# A minibinder against ribosomal protein S6 from Glaucocystis

The starting design was a 72-residue minibinder that lay with its first strand along an exposed strand of Glaucocystis ribosomal protein S6. All structures and binding effects described here were computed and still await experimental testing.

Target sequence: MSITTLKKLQNLNDYETVYILKPDLTASSIMEDIQKYQSLLLEKGADKFIIQNRGKCELVNPVNKFTYGVYVQMNYKAEGKIISLLEKALRLNENVLRFLTIKK

Starting design: GEIYQIWGARYESKDPEEALKKFLEEQRPAIKKFLEENGLKKKPEDLKPEVKREKDKKGNYIYIVWVEILKN

Folding the sequences together gives this model.
């Protein structure tokens, strides 16, 4: 039994954030970006996180003429106020083509 | 290697060993399923989770435990 279960009584919500990285990034650059957003989630108290590198996938709607992108999916429990911070960081990253957060 | 997945959670615990046990117990089914689906021959027990200690505002120790599963 983890303490994180007890802390969920204090207003953590379930979120899913998907972000898409440029398709030509090196493995080390992808790892660096993934770890950056993992660190942000940890720093802001997120819990029960699963971060998935879904790999290079074809985009349904091309972004800036990119027809492929590297999809990264993050599922996590967090306070709602961290979403604006996470999305601000994603927006500033030139490697991120698109992102979306869904409250579940 | 390239990251396939990261699983992580937070645990209040007396020591990091207890937190690691809780993590593996809670996450083993999902990790096992992922390893099988991706054809990886590792077992959940063979992964080397990382642990970071934090203190909450009340002074209680919180252990953050996560594992990175890499592509070979």
């Amino acid at each position: 039994m983890s303490i994180t279960t007890l802390k969920k009584l204090q207003n953590l919500n379930d979120y899913e954030t998907v972000y898409i990285l440029k398709p030509d990034l090196t493995a080390s650059s992808i790892m660096e970006d993934i770890q950056k957003y993992q660190s942000l989630l940890l720093e802001k108290g997120a819990d029960k996180f699963i971060i998935q590198n879904r790999g290079k996938c074809e985009l349904v709607n091309p972004v800036n003429k990119f027809t492929y992108g590297v999809y990264v999916q993050m599922n996590y429990k967090a306070e709602g106020k961290i979403i604006s911070l996470l999305e601000k960081a994603l927006r500033l990253n030139e490697n991120v083509l698109r992102f979306l957060t869904i409250k579940k | 290697g390239e990251i396939y997945q990261i699983w992580g959670a937070r645990y209040e615990s007396k020591d990091p060993e207890e937190a690691l046990k809780k993590f593996l117990e809670e996450q083993r089914p999902a990790i096992k399923k992922f390893l099988e689906e991706n054809g990886l021959k590792k077992k959940p027990e063979d992964l080397k989770p990382e642990v970071k200690r934090e203190k909450d505002k009340k002074g209680n120790y919180i252990y953050i435990v996560w594992v990175e599963i890499l592509k070979n």

Binder Tyr4, Ile6 and Gly8 formed backbone hydrogen bonds with target Asn53, Ile51 and Phe49, respectively, joining the two sheets. On one face, binder Ile3, Ile6, Ile64 and Trp66 met the target's Met31–Glu43 helix and Phe49. On the other, binder Gln5 and Trp7 covered target Ile50, and binder Glu26 formed a salt bridge with target Lys48.

## The first strand and its neighbours

R10Q+I62K+I64L was a large predicted regression from the starting design, and the candidate could not be placed reliably on the target. Binder Arg10 had hydrogen-bonded to the backbone of target Leu42 and lain along the Gly45–Asp47 loop, while binder Ile64 rested on the same leucine. The shorter, neutral glutamine may have held this helix end less well.

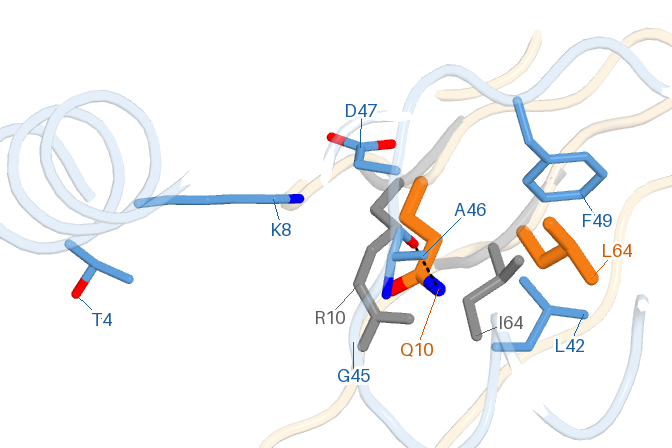
R10Q and I64L near target Leu42, Gly45 and Asp47, with old side chains in gray, new ones in orange and target residues in blue. These views use one predicted model apiece and draw its polar contacts as dashes; the description keeps to bonds found in a majority of the models.

Y4W+I6T+E54D was predicted to weaken binding greatly, leaving the binder's position uncertain. Binder Tyr4 had contributed through its backbone, and Glu54 only grazed target Leu42. Binder Ile6, however, had nestled against target Gln38 and Ile51, where a smaller, polar threonine would offer less hydrophobic cover.

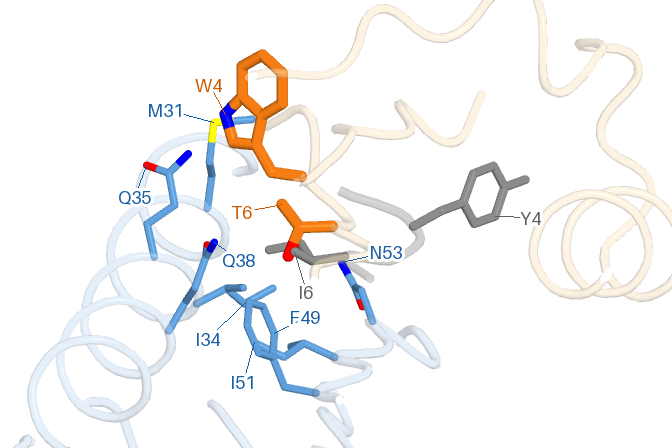
I6T and Y4W near target Gln38, Ile51 and Asn53, with the candidate overlaid on the earlier pose.

For Q5H+Y11T+I62L, the computed strength of binding shrank sharply, and no dependable complex emerged. Only binder Gln5 had made steady contacts, lying against target Ile50 and hydrogen-bonding to target Gln52. Histidine may have fitted poorly there, or the other edits may have disturbed the binder's own sheet.

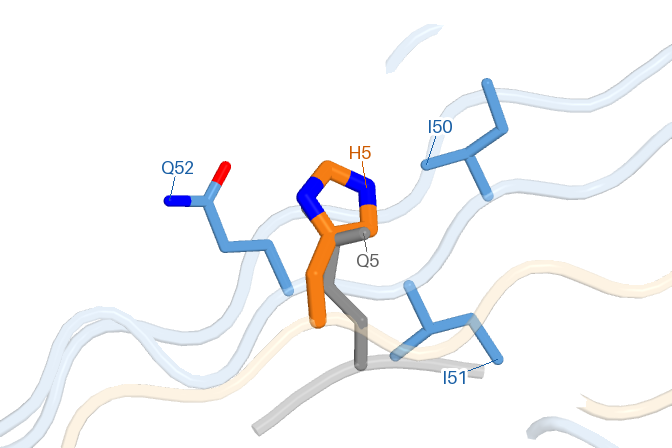
Q5H beside target Ile50 and Gln52.

The E2Y+I62T+I64K candidate was expected to bind far more weakly than the starting design and had no well-defined placement. It replaced binder Glu2, which hydrogen-bonded to target Asn53, and put a charge where binder Ile64 had met the nonpolar target Leu42. Either change could have been costly.

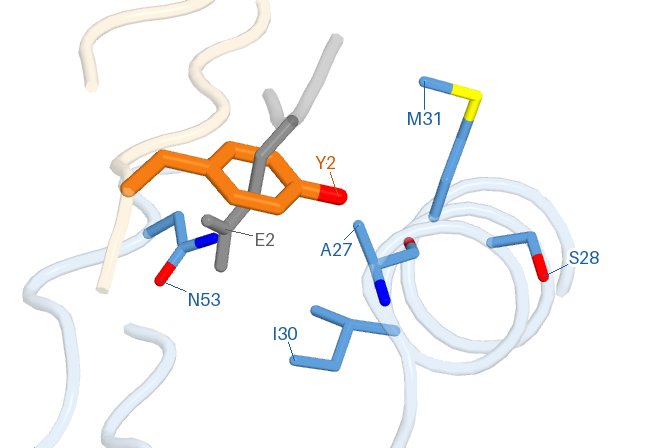
E2Y near target Met31 and Asn53, overlaid on the earlier pose.

I3L+R10Y+E26A weakened predicted binding severely, and the model could not settle on an arrangement. Binder Ile3 had touched target Met31 and Gln35, and leucine kept its nonpolar character. The other edits removed the charges of binder Arg10, beside target Asp47, and binder Glu26, paired with target Lys48, which seemed the likelier harm. The starting design remained the best design so far.

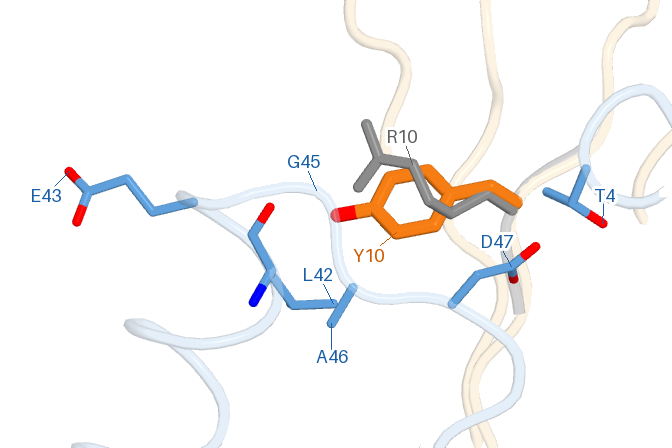
R10Y near target Leu42, Gly45 and Asp47, overlaid on the earlier pose.

## The middle of the strand pairing

Y4L+Q5Y+W7N was a large predicted improvement on the starting design. Binder Leu4 kept the backbone bond to target Asn53. Binder Tyr5 gave up the hydrogen bond to target Gln52 but still lay against it and Ile50, and binder Asn7 also stayed in touch with that isoleucine. A flat aromatic ring may cover this exposed patch well, though the contacts changed too little to explain the gain or assign it to one edit. All three edits were carried forward.

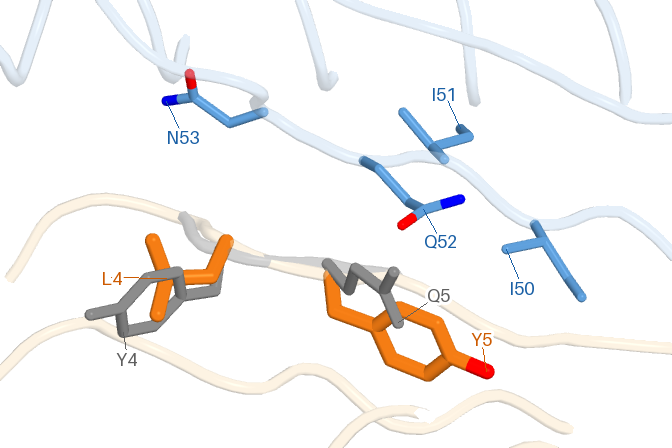
Q5Y and Y4L along target Ile50, Gln52 and Asn53.

L4Y+I6P+F23I was computed to weaken binding heavily relative to this new design, with no trustworthy binding mode. Proline lacks an amide hydrogen, so at binder position 6 it probably disrupted the backbone pairing with target Ile51. The candidate also reverted binder Leu4 and altered Phe23, a helix residue with no steady target contact.

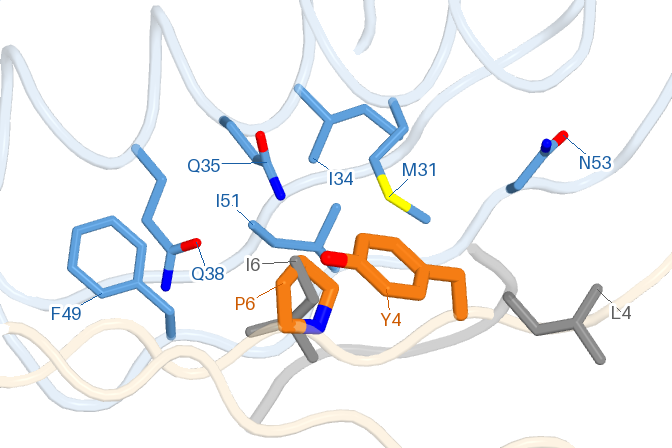
I6P and L4Y near target Phe49, Ile51 and Asn53.

With I6M+G8F+A9D, modelled binding strength fell steeply and the placement became unreliable. Binder Ile6 had touched target Gln38, Phe49 and Ile51, Gly8 had paired with the backbone of target Lys48 and Phe49, and Ala9 had rested on that lysine. A large ring in place of glycine may have crowded the strands apart.

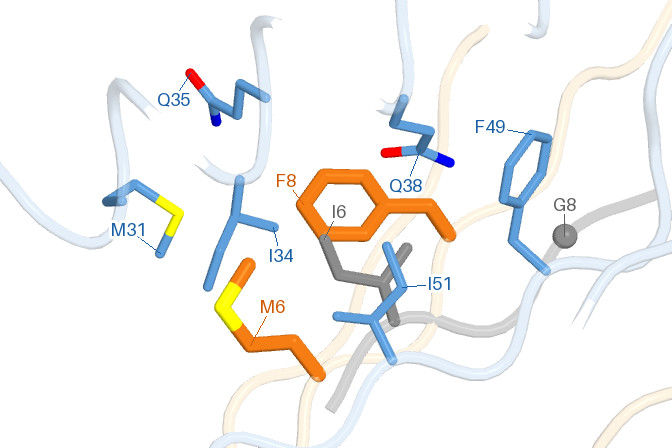
I6M and G8F near target Gln38, Phe49 and Ile51.

## Side chains flanking the pairing

E2K+Q27D+I64N was predicted to bind much more weakly than the best design so far, and its docking was uncertain. It reversed the charge of binder Glu2, the partner of target Asn53, while binder Gln27 had only brushed target Lys48. A polar asparagine at binder position 64 probably suited target Leu42 and Phe49 less than isoleucine had.

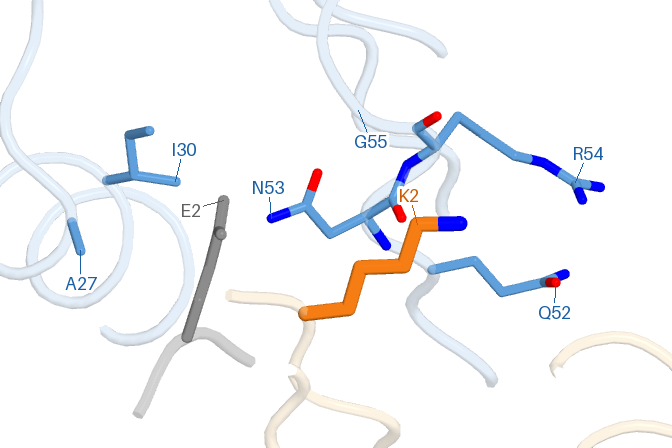
E2K near target Gln52 and Asn53, overlaid on the earlier pose.

I6A+R10Y+E68A sharply reduced predicted binding and yielded no credible complex. Alanine would leave a gap where binder Ile6 had met target Phe49 and Ile51, and tyrosine again displaced binder Arg10 from the helix end. Binder Glu68 had been only marginally in contact with target Gln35 and Gln38.

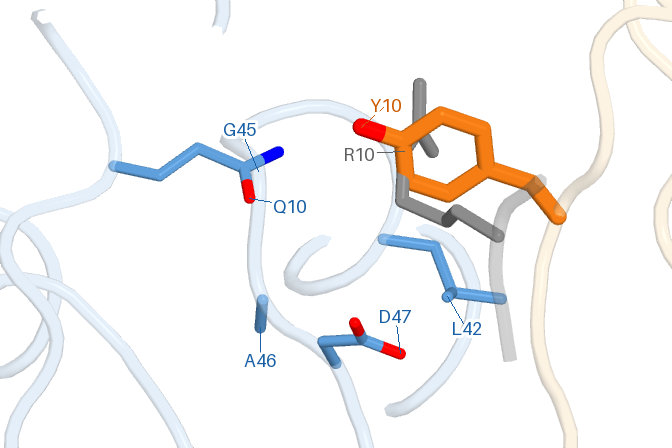
R10Y near target Leu42, Gly45 and Asp47.

I6M+E26L+E54Q was a major computed regression, again without a clear position on the target. Methionine is hydrophobic but more flexible than binder Ile6, and leucine could not reproduce the salt bridge from binder Glu26 to target Lys48. Binder Glu54 had little contact to lose.

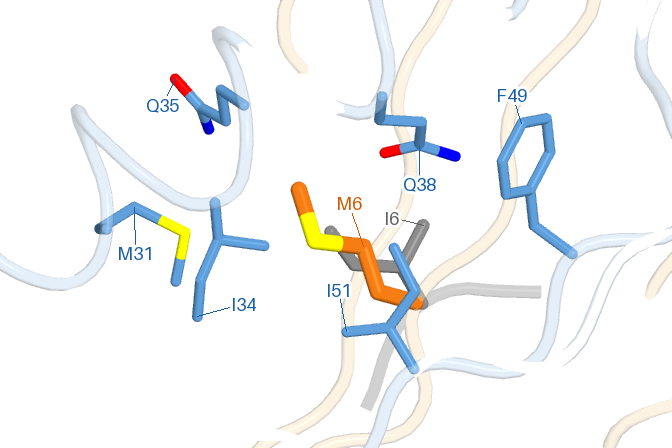
I6M near target Gln38, Phe49 and Ile51.

L4I+A9R+E26D was expected to weaken binding substantially, and the complex was poorly defined. Arginine at binder position 9 brought a positive charge beside target Lys48, while aspartate at position 26 shortened that lysine's acidic partner. Both may have unsettled this site. The edit to binder Leu4 altered a residue bonded to the target through its backbone.

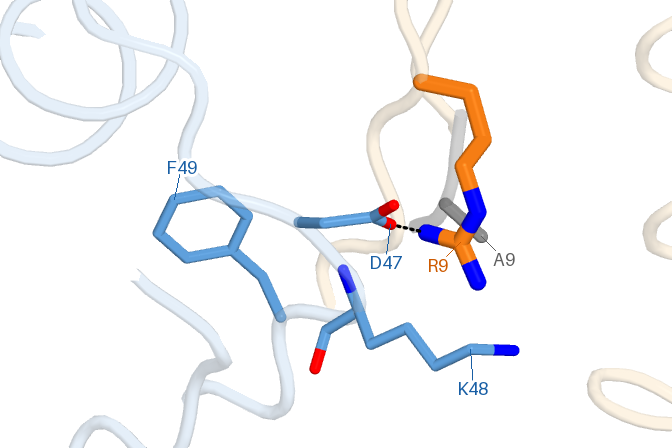
A9R beside target Asp47, Lys48 and Phe49.

For L4F+A9V+E54Y, predicted binding strength dropped markedly, with no reliable placement. Valine added bulk where binder Ala9 had rested on target Lys48, and aromatic rings replaced binder Leu4 and the peripheral Glu54. Crowding was possible, but the earlier contacts gave no clear explanation.

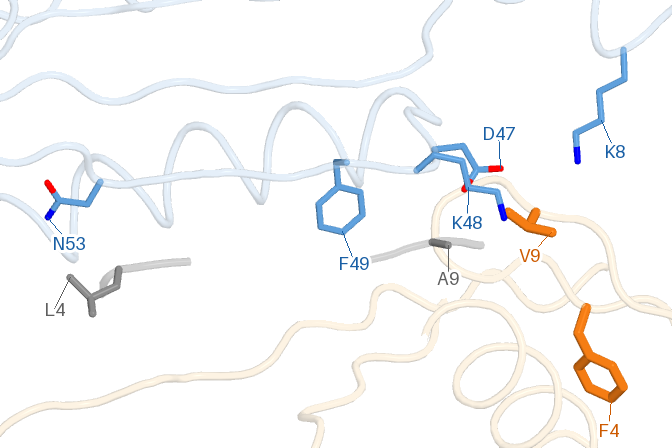
A9V and L4F near target Lys48 and Asn53, overlaid on the earlier pose.

## The sheet face and the target helix

The G1M+Y11W+W66V candidate was modelled as a far weaker binder, and its orientation was left in doubt. Binder Gly1 and Tyr11 had only skimmed target Met31 and Lys48, respectively. Binder Trp66 had covered target Phe49, so shrinking it to valine plausibly opened a hydrophobic gap.

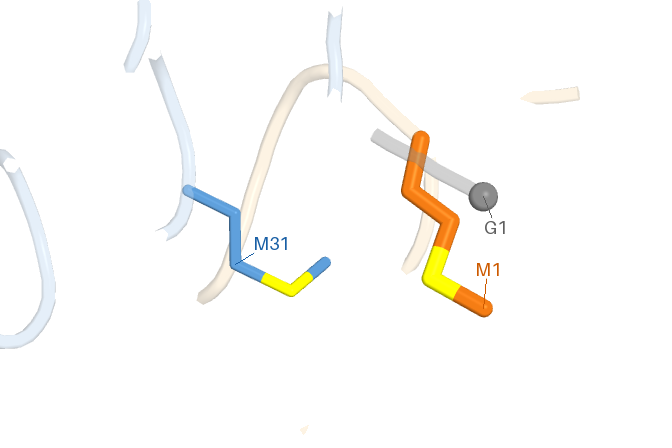
G1M beside target Met31, overlaid on the earlier pose.

I3L+E54R+E68Y improved predicted binding. Binder Leu3 kept its contact with target Met31 and traded Gln35 for the nonpolar Ile34. Binder Tyr68 hydrogen-bonded to target Gln35 and Gln38 and lay against the latter, where glutamate had hardly reached. Binder Arg54 formed a salt bridge with target Glu43, as did the unedited binder Lys52, and binder Trp66 gained contact with target Leu42. A fuller grip on the helix probably explained the gain, although no edit was tested alone. All three were added to the best design so far.

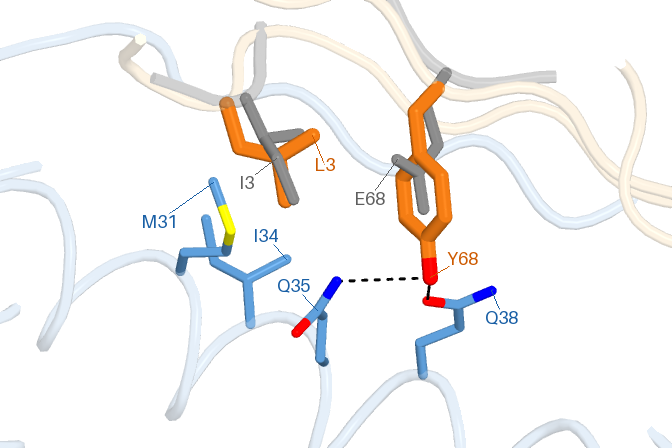
I3L and E68Y against target Met31, Ile34, Gln35 and Gln38.

Y5W+I6V+G8W was a large predicted regression from the updated design and could not be docked with confidence. It enlarged binder Tyr5 over target Ile50 and Gln52 and trimmed binder Ile6. Tryptophan in place of binder Gly8 may, like phenylalanine earlier, have been too bulky beside target Phe49.

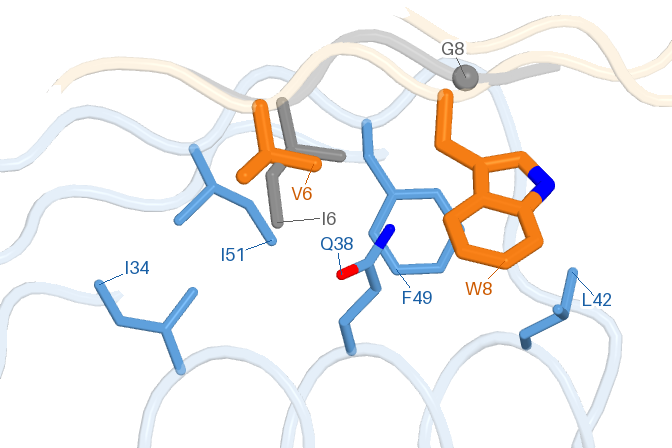
I6V and G8W near target Leu42, Phe49 and Ile51.

A9L+R10V+A30F was computed to weaken binding considerably, leaving the pose unresolved. Valine could not replace the side-chain hydrogen bonding of binder Arg10 at the helix end. Larger residues at binder Ala9, against target Lys48, and Ala30, just within reach of target Ile50, may have added crowding.

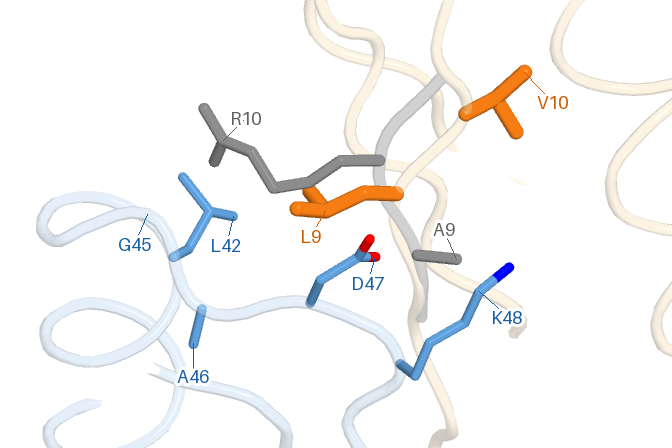
R10V and A9L near target Leu42, Asp47 and Lys48, overlaid on the earlier pose.

With L3Q+Y5L+I6L, predicted binding strength shrank greatly. Binder Leu6 kept the contacts of isoleucine, but Leu5 touched only target Gln52 and no longer Ile50. Binder Gln3 left target Met31 and Ile34 and hydrogen-bonded to the backbone of target Arg54. Binder Leu4 gained contact with target Ile34, while binder Glu2 lost its bond to target Asn53. Reduced hydrophobic cover from positions 3 and 5 was a likely cause.

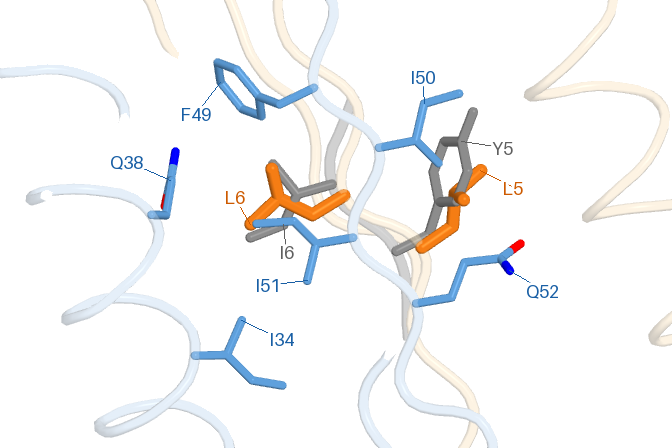
I6L and Y5L near target Phe49, Ile50, Ile51 and Gln52.

## What the target wants from a binder

The best design overall carried I3L+Y4L+Q5Y+W7N+E54R+E68Y. It had a confidently modelled interface and was predicted to bind much better than the starting design.

Final design: GELLYINGARYESKDPEEALKKFLEEQRPAIKKFLEENGLKKKPEDLKPEVKRRKDKKGNYIYIVWVYILKN

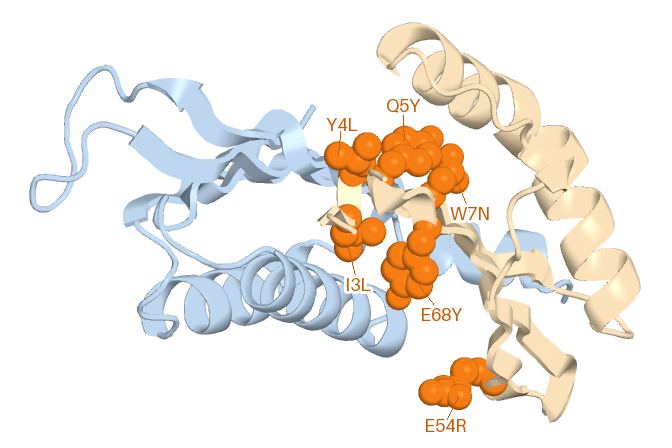
The whole final complex, with the target in pale blue, the binder in pale orange and side chains that differ from the start as orange spheres.

The predictions favor a binder strand paired through positions 4, 6 and 8 with target Lys48–Asn53, although the grouped edits leave each single preference tentative. They favor nonpolar side chains facing the helix: binder Leu3 at target Met31 and Ile34, Ile6 at target Phe49 and Ile51, and Ile64 and Trp66 at target Leu42 and Phe49. On the opposite face, they favor binder Tyr5 over target Ile50, flanked by Leu4 and Asn7.

Around the rim, the models prefer complementary polar groups: binder Glu2 at target Asn53, Arg10 at the helix end, Glu26 at target Lys48, Lys52 and Arg54 at target Glu43, and Tyr68 at target Gln35 and Gln38. They disfavor proline in the paired strand, larger residues at binder Gly8 or Ala9, polar residues at positions 3 and 64, and shrinking Trp66. Every candidate that replaced binder Ile6, Arg10 or Glu26 was predicted to bind much more weakly.